# Recognition of HPr by an antibody Fv

A methionine, with its long, flexible, sulfur-containing side chain, is the most distinctive residue of this site on the bacterial phosphocarrier protein HPr. It belongs to a largely helical surface that mixes hydrophobic, polar and basic groups.

Target sequence: MIKQEITVSNQYGIHARPAALIAKTAGKFVADVWLEKDGVTVNAKSILNVMTLAADHGEKIRIGAQGDGEKQAVDELVLLFDSGFNENSPQKEQK

Starting Fv: VH: EVQLVESGAEVKKPGSSVKVSCKASGYTFNKYMMHWVRQAPGQGLEWMGGIIILPDKTYYAQKFQGRVTITADESTSTAYMELSSLRSEDTAVYYCARPESEQVFGLGVWGQGTTVTVSS VL: QSALTQPASVSGSLGQSVTISCTGTSSDVENTLGISWYQQHPGKAPNLMIYETTRISGVSNRFSGSKSGNTASLTISGLQAEDEADYYCSSVTVDLIVVFGGGTKLTVL

Folding the sequences together gives this model.
């Protein structure tokens, strides 16, 4: 089981498009994947569940995963959050 | 059992509005987006929009932006679609539908369809 | 504006196989929340058959879906009379917009 804290860096927080990208990324892995905020846990593979977290710019959340691919799941989600969900540049190169 | 039951057929005059209801049962209403899809006679399927009940968010196809209003009443597990400024081209069957599951976004559950006829 | 392109019609004889294509942009096919296939008989609501490459529960294994680049395909093997219907592909984009293809009428000869 791996957990890592991150800060929501994109201006408008976790709305429909970030939630969709989170769910798509988390869904690649067999591991259970979740997000935590203020004692609330949501399934990271469910768009609507992620949206109920209501995480705004500057808020801290925790990414957790357990099972096959847990490290890769957390690492990819951290990159996704750090990239601001690629909302402004769909052809951005991976470095 | 999961069901979506729509309101009955409507006959409308040009320039009026229609409001179709879709009552959901057999599942947790606010865990699924509700979609509205129409089909004119002899034509294909056309997505109109959808609603996420919690948090309350609506999404509209560009073609219908400004004419369609999608709402939901969680206390009655009912979604609504209202189409205004009706024209003869709006004659169609109107379906509500929800995804198959929280991770399968294909529309697996459909209402029976509501026929709306717009004629002078 | 997004569009998914399907052939208007396809035909095949009983027992043969047919393939229906669905082509669009990268955002409508390759990089989506999923491509779905629906079967619709006259006077009935659409019936979800395939999500991505997975058959929906209860759907015959004669139906299969595949995707390569910007093209998704539905293949129906061992054609039966009841397979005569309209078939639609659909995409849910990452912005939660739903796009339908124009539909394909399958005639079983």

All structures and binding effects described here come from computation, and none has been measured. Binder residues carry H: for the heavy chain or L: for the light chain, while target residues have no prefix. Numbering runs sequentially along each chain. Each candidate is built from, and compared with, the best design so far, called the parent sequence.

## Heavy-chain loops from Asn43 to Thr52

The first candidate changes H:leucine 54 to serine in CDR-H2, where the leucine grazes Leu48 and Thr52. It ranks lower, and no reliable binding arrangement emerges. Even marginal nonpolar cover may matter here.

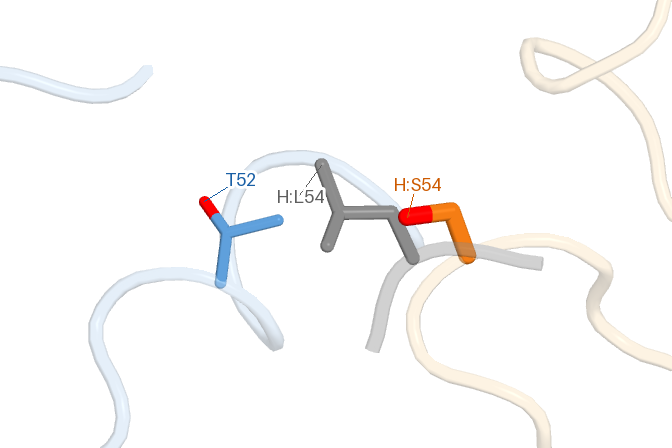
H:leucine 54 to serine near Thr52, with the old side chain gray, the new one orange and the target blue. Throughout, dashed lines are the polar contacts of just the one model drawn; the text follows the consensus of the predictions, so the two can differ.

In CDR-H3, H:glutamine 103 to glutamate alters a residue that only brushes Lys45. This candidate is expected to be a much stronger binder and becomes the parent sequence. H:Glu103 hydrogen-bonds to Asn43 and rests against Lys45, whose positive charge probably favors a carboxylate over the similarly sized amide. The gain comes despite lost packing elsewhere, at Thr52 and Ala16.

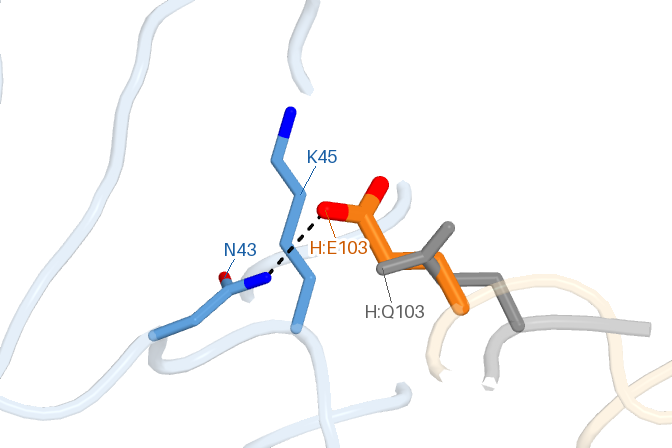
H:glutamine 103 to glutamate, with Asn43 and Lys45.

H:isoleucine 52 to leucine is paired with H:proline 55 to threonine. Both original CDR-H2 residues lie against Met51, and the isoleucine also meets Leu48. The pair ranks far lower. The Fv cannot be placed reliably; altered branching or a looser backbone could be responsible, but the two effects cannot be separated.

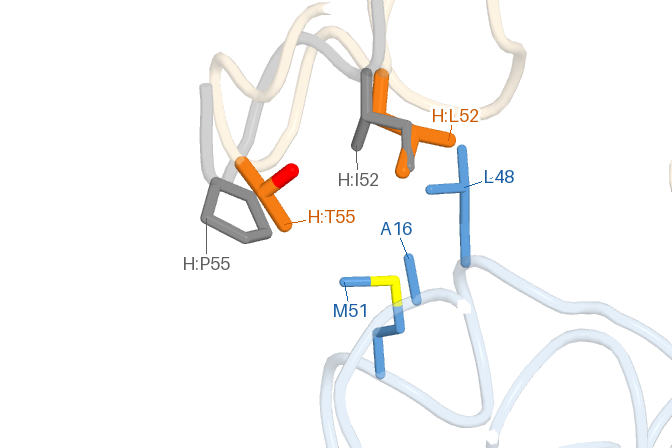
H:isoleucine 52 to leucine and H:proline 55 to threonine, with Ala16, Leu48 and Met51.

## Along the helix from Ala16 to Lys24

L:aspartate 95 to glycine replaces the CDR-L3 residue that forms a salt bridge with Arg17. The mutation is predicted to be deleterious. Glycine keeps no lasting target contact, which suggests that the charge pair contributes.

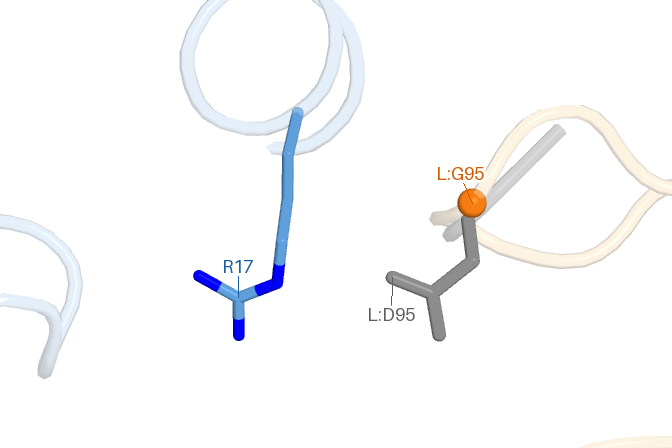
L:aspartate 95 to glycine, with Arg17.

Another candidate combines L:leucine 33 to tyrosine in CDR-L1 with L:valine 94 to leucine in CDR-L3. The original leucine contacts Ala20 and Lys24, and the valine contacts Leu21. A weaker binder is expected. L:Tyr33 additionally reaches Ala23 and Ile47, and L:Leu94 adds Arg17 and Ala20, but H:Glu102 loses its hydrogen bond to Ser46. The combined bulk may shift how the Fv sits.

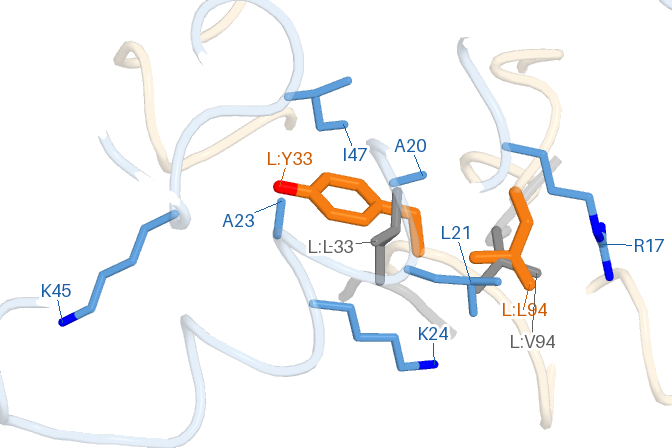
L:leucine 33 to tyrosine and L:valine 94 to leucine, with Arg17, Ala20, Leu21, Ala23, Lys24 and Ile47.

H:tyrosine 32 to tryptophan and L:threonine 32 to tryptophan change the first CDR of each chain, at residues that skim Leu48 and Lys24, respectively. Together they rank lower. H:Trp32 still only skims Leu48, while L:Trp32 and L:Glu30 gain backbone hydrogen bonds with Lys24. The Ser46 bond disappears again, perhaps because accommodating the large rings disturbs the fit.

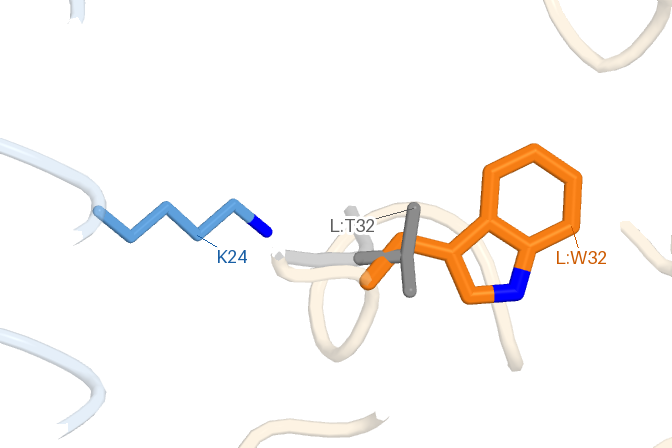
L:threonine 32 to tryptophan, with Lys24.

In CDR-L3, L:leucine 96 to isoleucine moves a branch point in a side chain that lightly touches Ala16, Ala20 and Ile47. The effect is predicted to be strongly deleterious. Isoleucine settles against Ala16 alone. Branching next to the backbone may strain the loop, though the contacts do not explain so large a penalty.

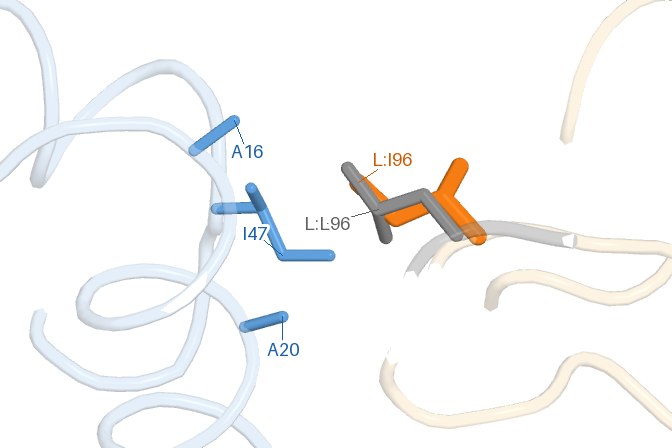
L:leucine 96 to isoleucine, with Ala16, Ala20 and Ile47.

L:leucine 33 to phenylalanine revisits the residue lying against Ala20 and Lys24. This candidate ranks far lower and has no dependable modelled complex. Taken with the tyrosine-containing pair, it suggests that an aromatic ring fits this space poorly.

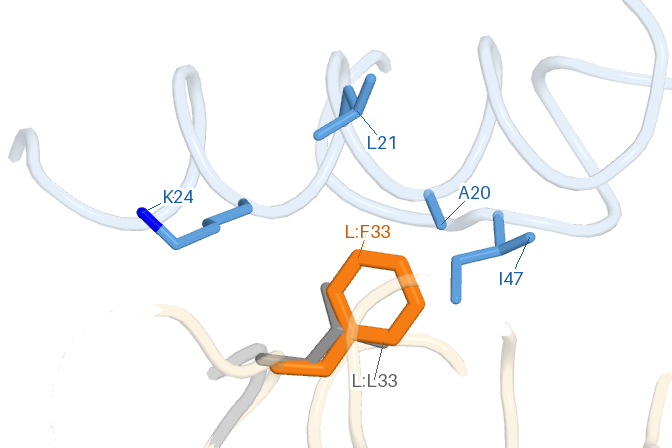
L:leucine 33 to phenylalanine, overlaid on the parent sequence's pose, with Ala20, Leu21, Lys24 and Ile47.

Nearby, L:asparagine 31 to proline replaces a residue in glancing contact with Lys24. It is expected to give a weaker binder. Proline grazes Leu21 instead, and L:Val94 gains packing with Arg17. The constrained backbone may bend CDR-L1 unfavorably.

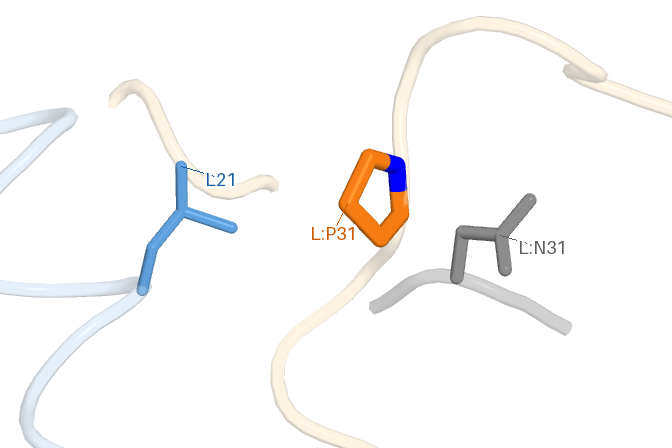
L:asparagine 31 to proline near Leu21, with the earlier binder overlaid on the new pose.

L:asparagine 31 to glycine removes that same side chain at the edge of Lys24. This mutation is predicted to be neutral, and the parent sequence stays. The light touch persists and L:Glu30 gains a backbone hydrogen bond with Lys24, so the asparagine amide appears dispensable.

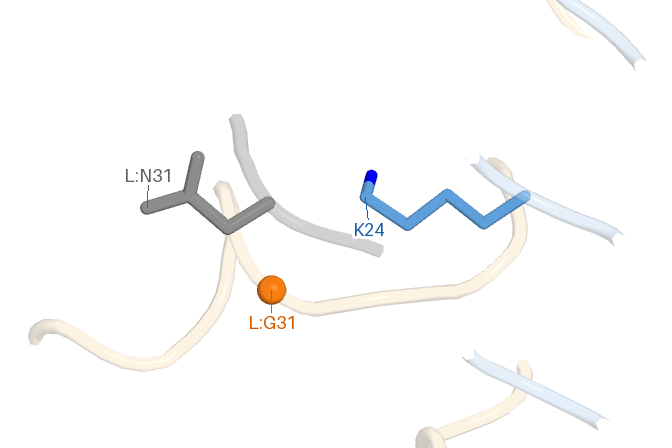
L:asparagine 31 to glycine, with Lys24.

## The surface around Met51 and Ser46

H:proline 55 to phenylalanine puts an aromatic ring where proline meets Met51. The candidate ranks higher and becomes the parent sequence. H:Phe55 covers both Met51 and Thr52. Aromatic faces pair well with methionine's polarizable sulfur, and the broader contact plausibly explains the gain.

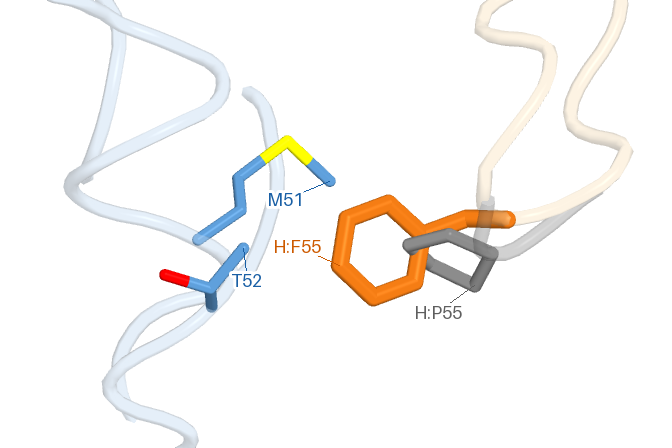
H:proline 55 to phenylalanine, with Met51 and Thr52.

H:glutamate 102 to leucine exchanges the CDR-H3 hydrogen-bond partner of Ser46. The prediction is a weaker binder. Leucine makes only faint contact with Lys45, Ser46, Ile47 and Asn49, a mostly polar neighborhood that probably suits a pure hydrocarbon poorly.

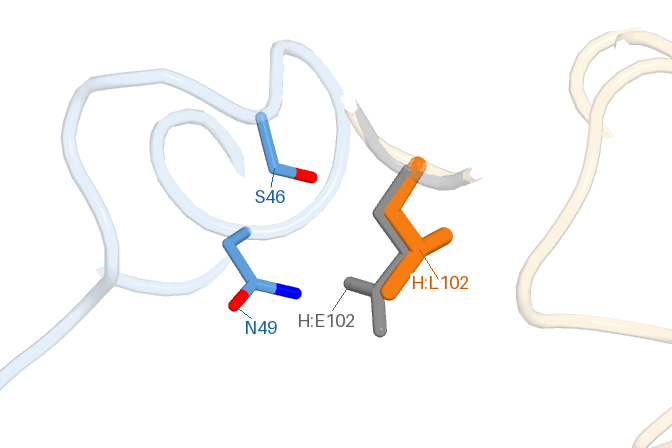
H:glutamate 102 to leucine, with Ser46 and Asn49.

In the same loop, H:phenylalanine 105 to tyrosine adds a hydroxyl to the ring resting on Ile47. The ranking is about level, so phenylalanine is kept. Tyrosine preserves the packing and hydrogen-bonds to the backbone of Lys45 and Ile47, while H:Glu102 loses its bond to Ser46. These changes may cancel.

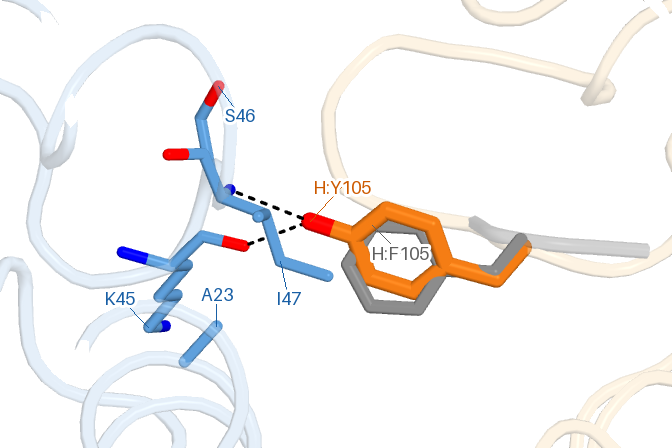
H:phenylalanine 105 to tyrosine, with Ala23, Lys45, Ser46 and Ile47.

## Around Lys24 and Ile47

L:asparagine 31 to tyrosine and L:threonine 32 to glutamate alter neighbors that both brush Lys24. The combination is predicted to be neutral and is not carried forward. Tyrosine remains peripheral, and glutamate makes a backbone hydrogen bond with Lys24 but no salt bridge, which may be why its charge brings no evident benefit.

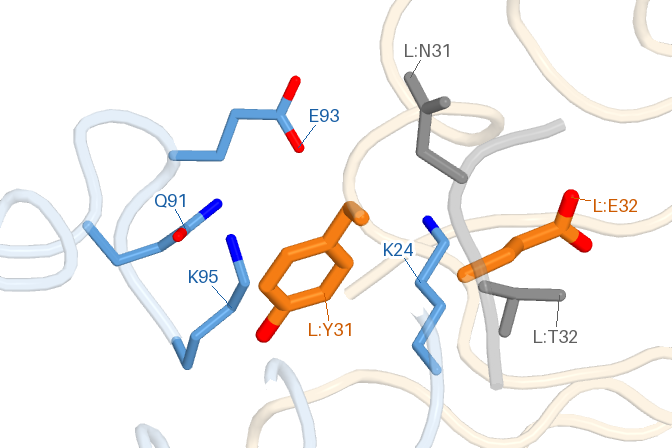
L:asparagine 31 to tyrosine and L:threonine 32 to glutamate, with Lys24, Gln91, Glu93 and Lys95, and the earlier binder overlaid on the new pose.

L:threonine 32 to leucine comes with L:valine 92 to leucine in CDR-L3. The threonine grazes Lys24, whereas the valine has no persistent target contact. Predicted to be beneficial, both mutations enter the parent sequence. L:Leu32 forms a backbone hydrogen bond with Lys24, and L:Leu92 just reaches Ile47. L:Leu96 now packs against Ala16, while L:Leu33 loses its packing with Lys24. The light chain may seat better, though neither mutation can be credited alone.

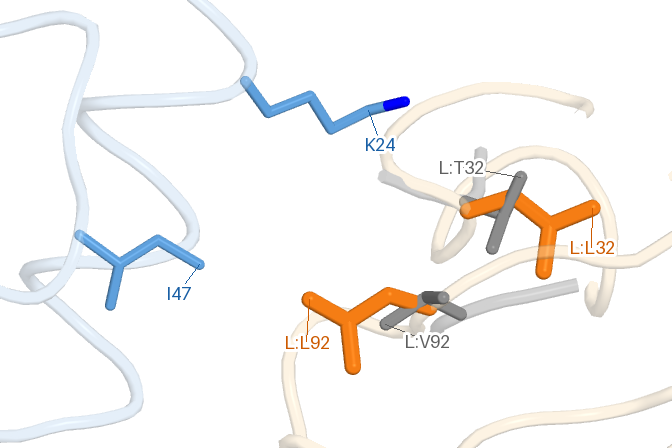
L:threonine 32 to leucine and L:valine 92 to leucine, with Lys24 and Ile47.

H:glutamate 102 to threonine and L:leucine 32 to tyrosine change the hydrogen-bond partners of Ser46 and Lys24, respectively. The candidate ranks about the same and is not adopted. Tyrosine retains the backbone bond, while threonine only skims Lys45, Ser46 and Ile47. A small polar residue may be tolerable beside Ser46, or the tyrosine may offset a loss.

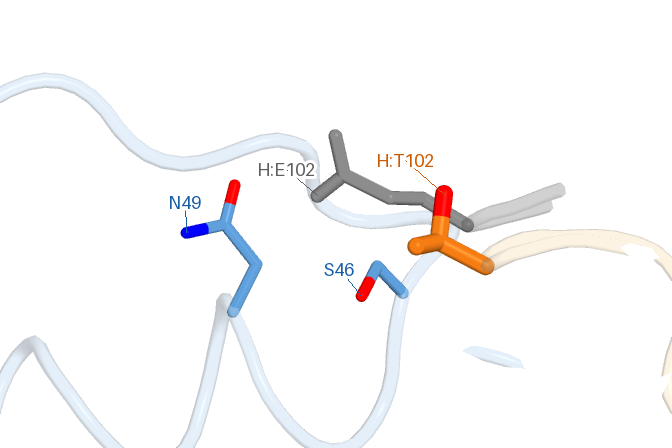
H:glutamate 102 to threonine, with Ser46 and Asn49.

## The whole interface

The best design carries H:Phe55, H:Glu103, L:Leu32 and L:Leu92. It ranks far higher than the start, and its interface is confidently modelled.

Final Fv: VH: EVQLVESGAEVKKPGSSVKVSCKASGYTFNKYMMHWVRQAPGQGLEWMGGIIILFDKTYYAQKFQGRVTITADESTSTAYMELSSLRSEDTAVYYCARPESEEVFGLGVWGQGTTVTVSS VL: QSALTQPASVSGSLGQSVTISCTGTSSDVENLLGISWYQQHPGKAPNLMIYETTRISGVSNRFSGSKSGNTASLTISGLQAEDEADYYCSSLTVDLIVVFGGGTKLTVL

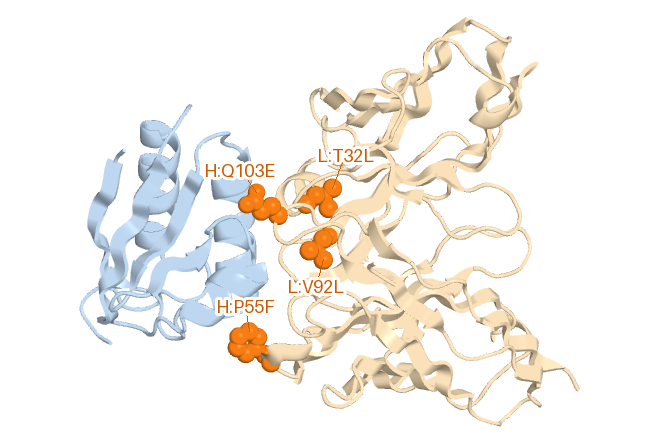
The final complex, with HPr pale blue, the Fv pale orange and side chains that differ from the start as orange spheres.

The predictions favor acidic residues facing HPr's basic groups: glutamate at H:103 beside Lys45 and Asn43, and aspartate at L:95 opposite Arg17. Near Ser46, H:102 appears to prefer a polar side chain. They also favor fitted hydrophobic cover, with H:Ile52 and H:Phe55 over Met51, H:Phe105 and L:Leu33 on Ile47, L:Val94 against Ala20 and Leu21, and L:Leu96 on Ala16. Leucines at L:32 and L:92 are favored as a pair.

The predictions disfavor aromatic rings at L:33, isoleucine at L:96, proline at L:31, serine at H:54 and leucine at H:102, as well as the paired tryptophans and H:Leu52 combined with H:Thr55. On this surface, matching shape and charge appears to matter more than adding contacts.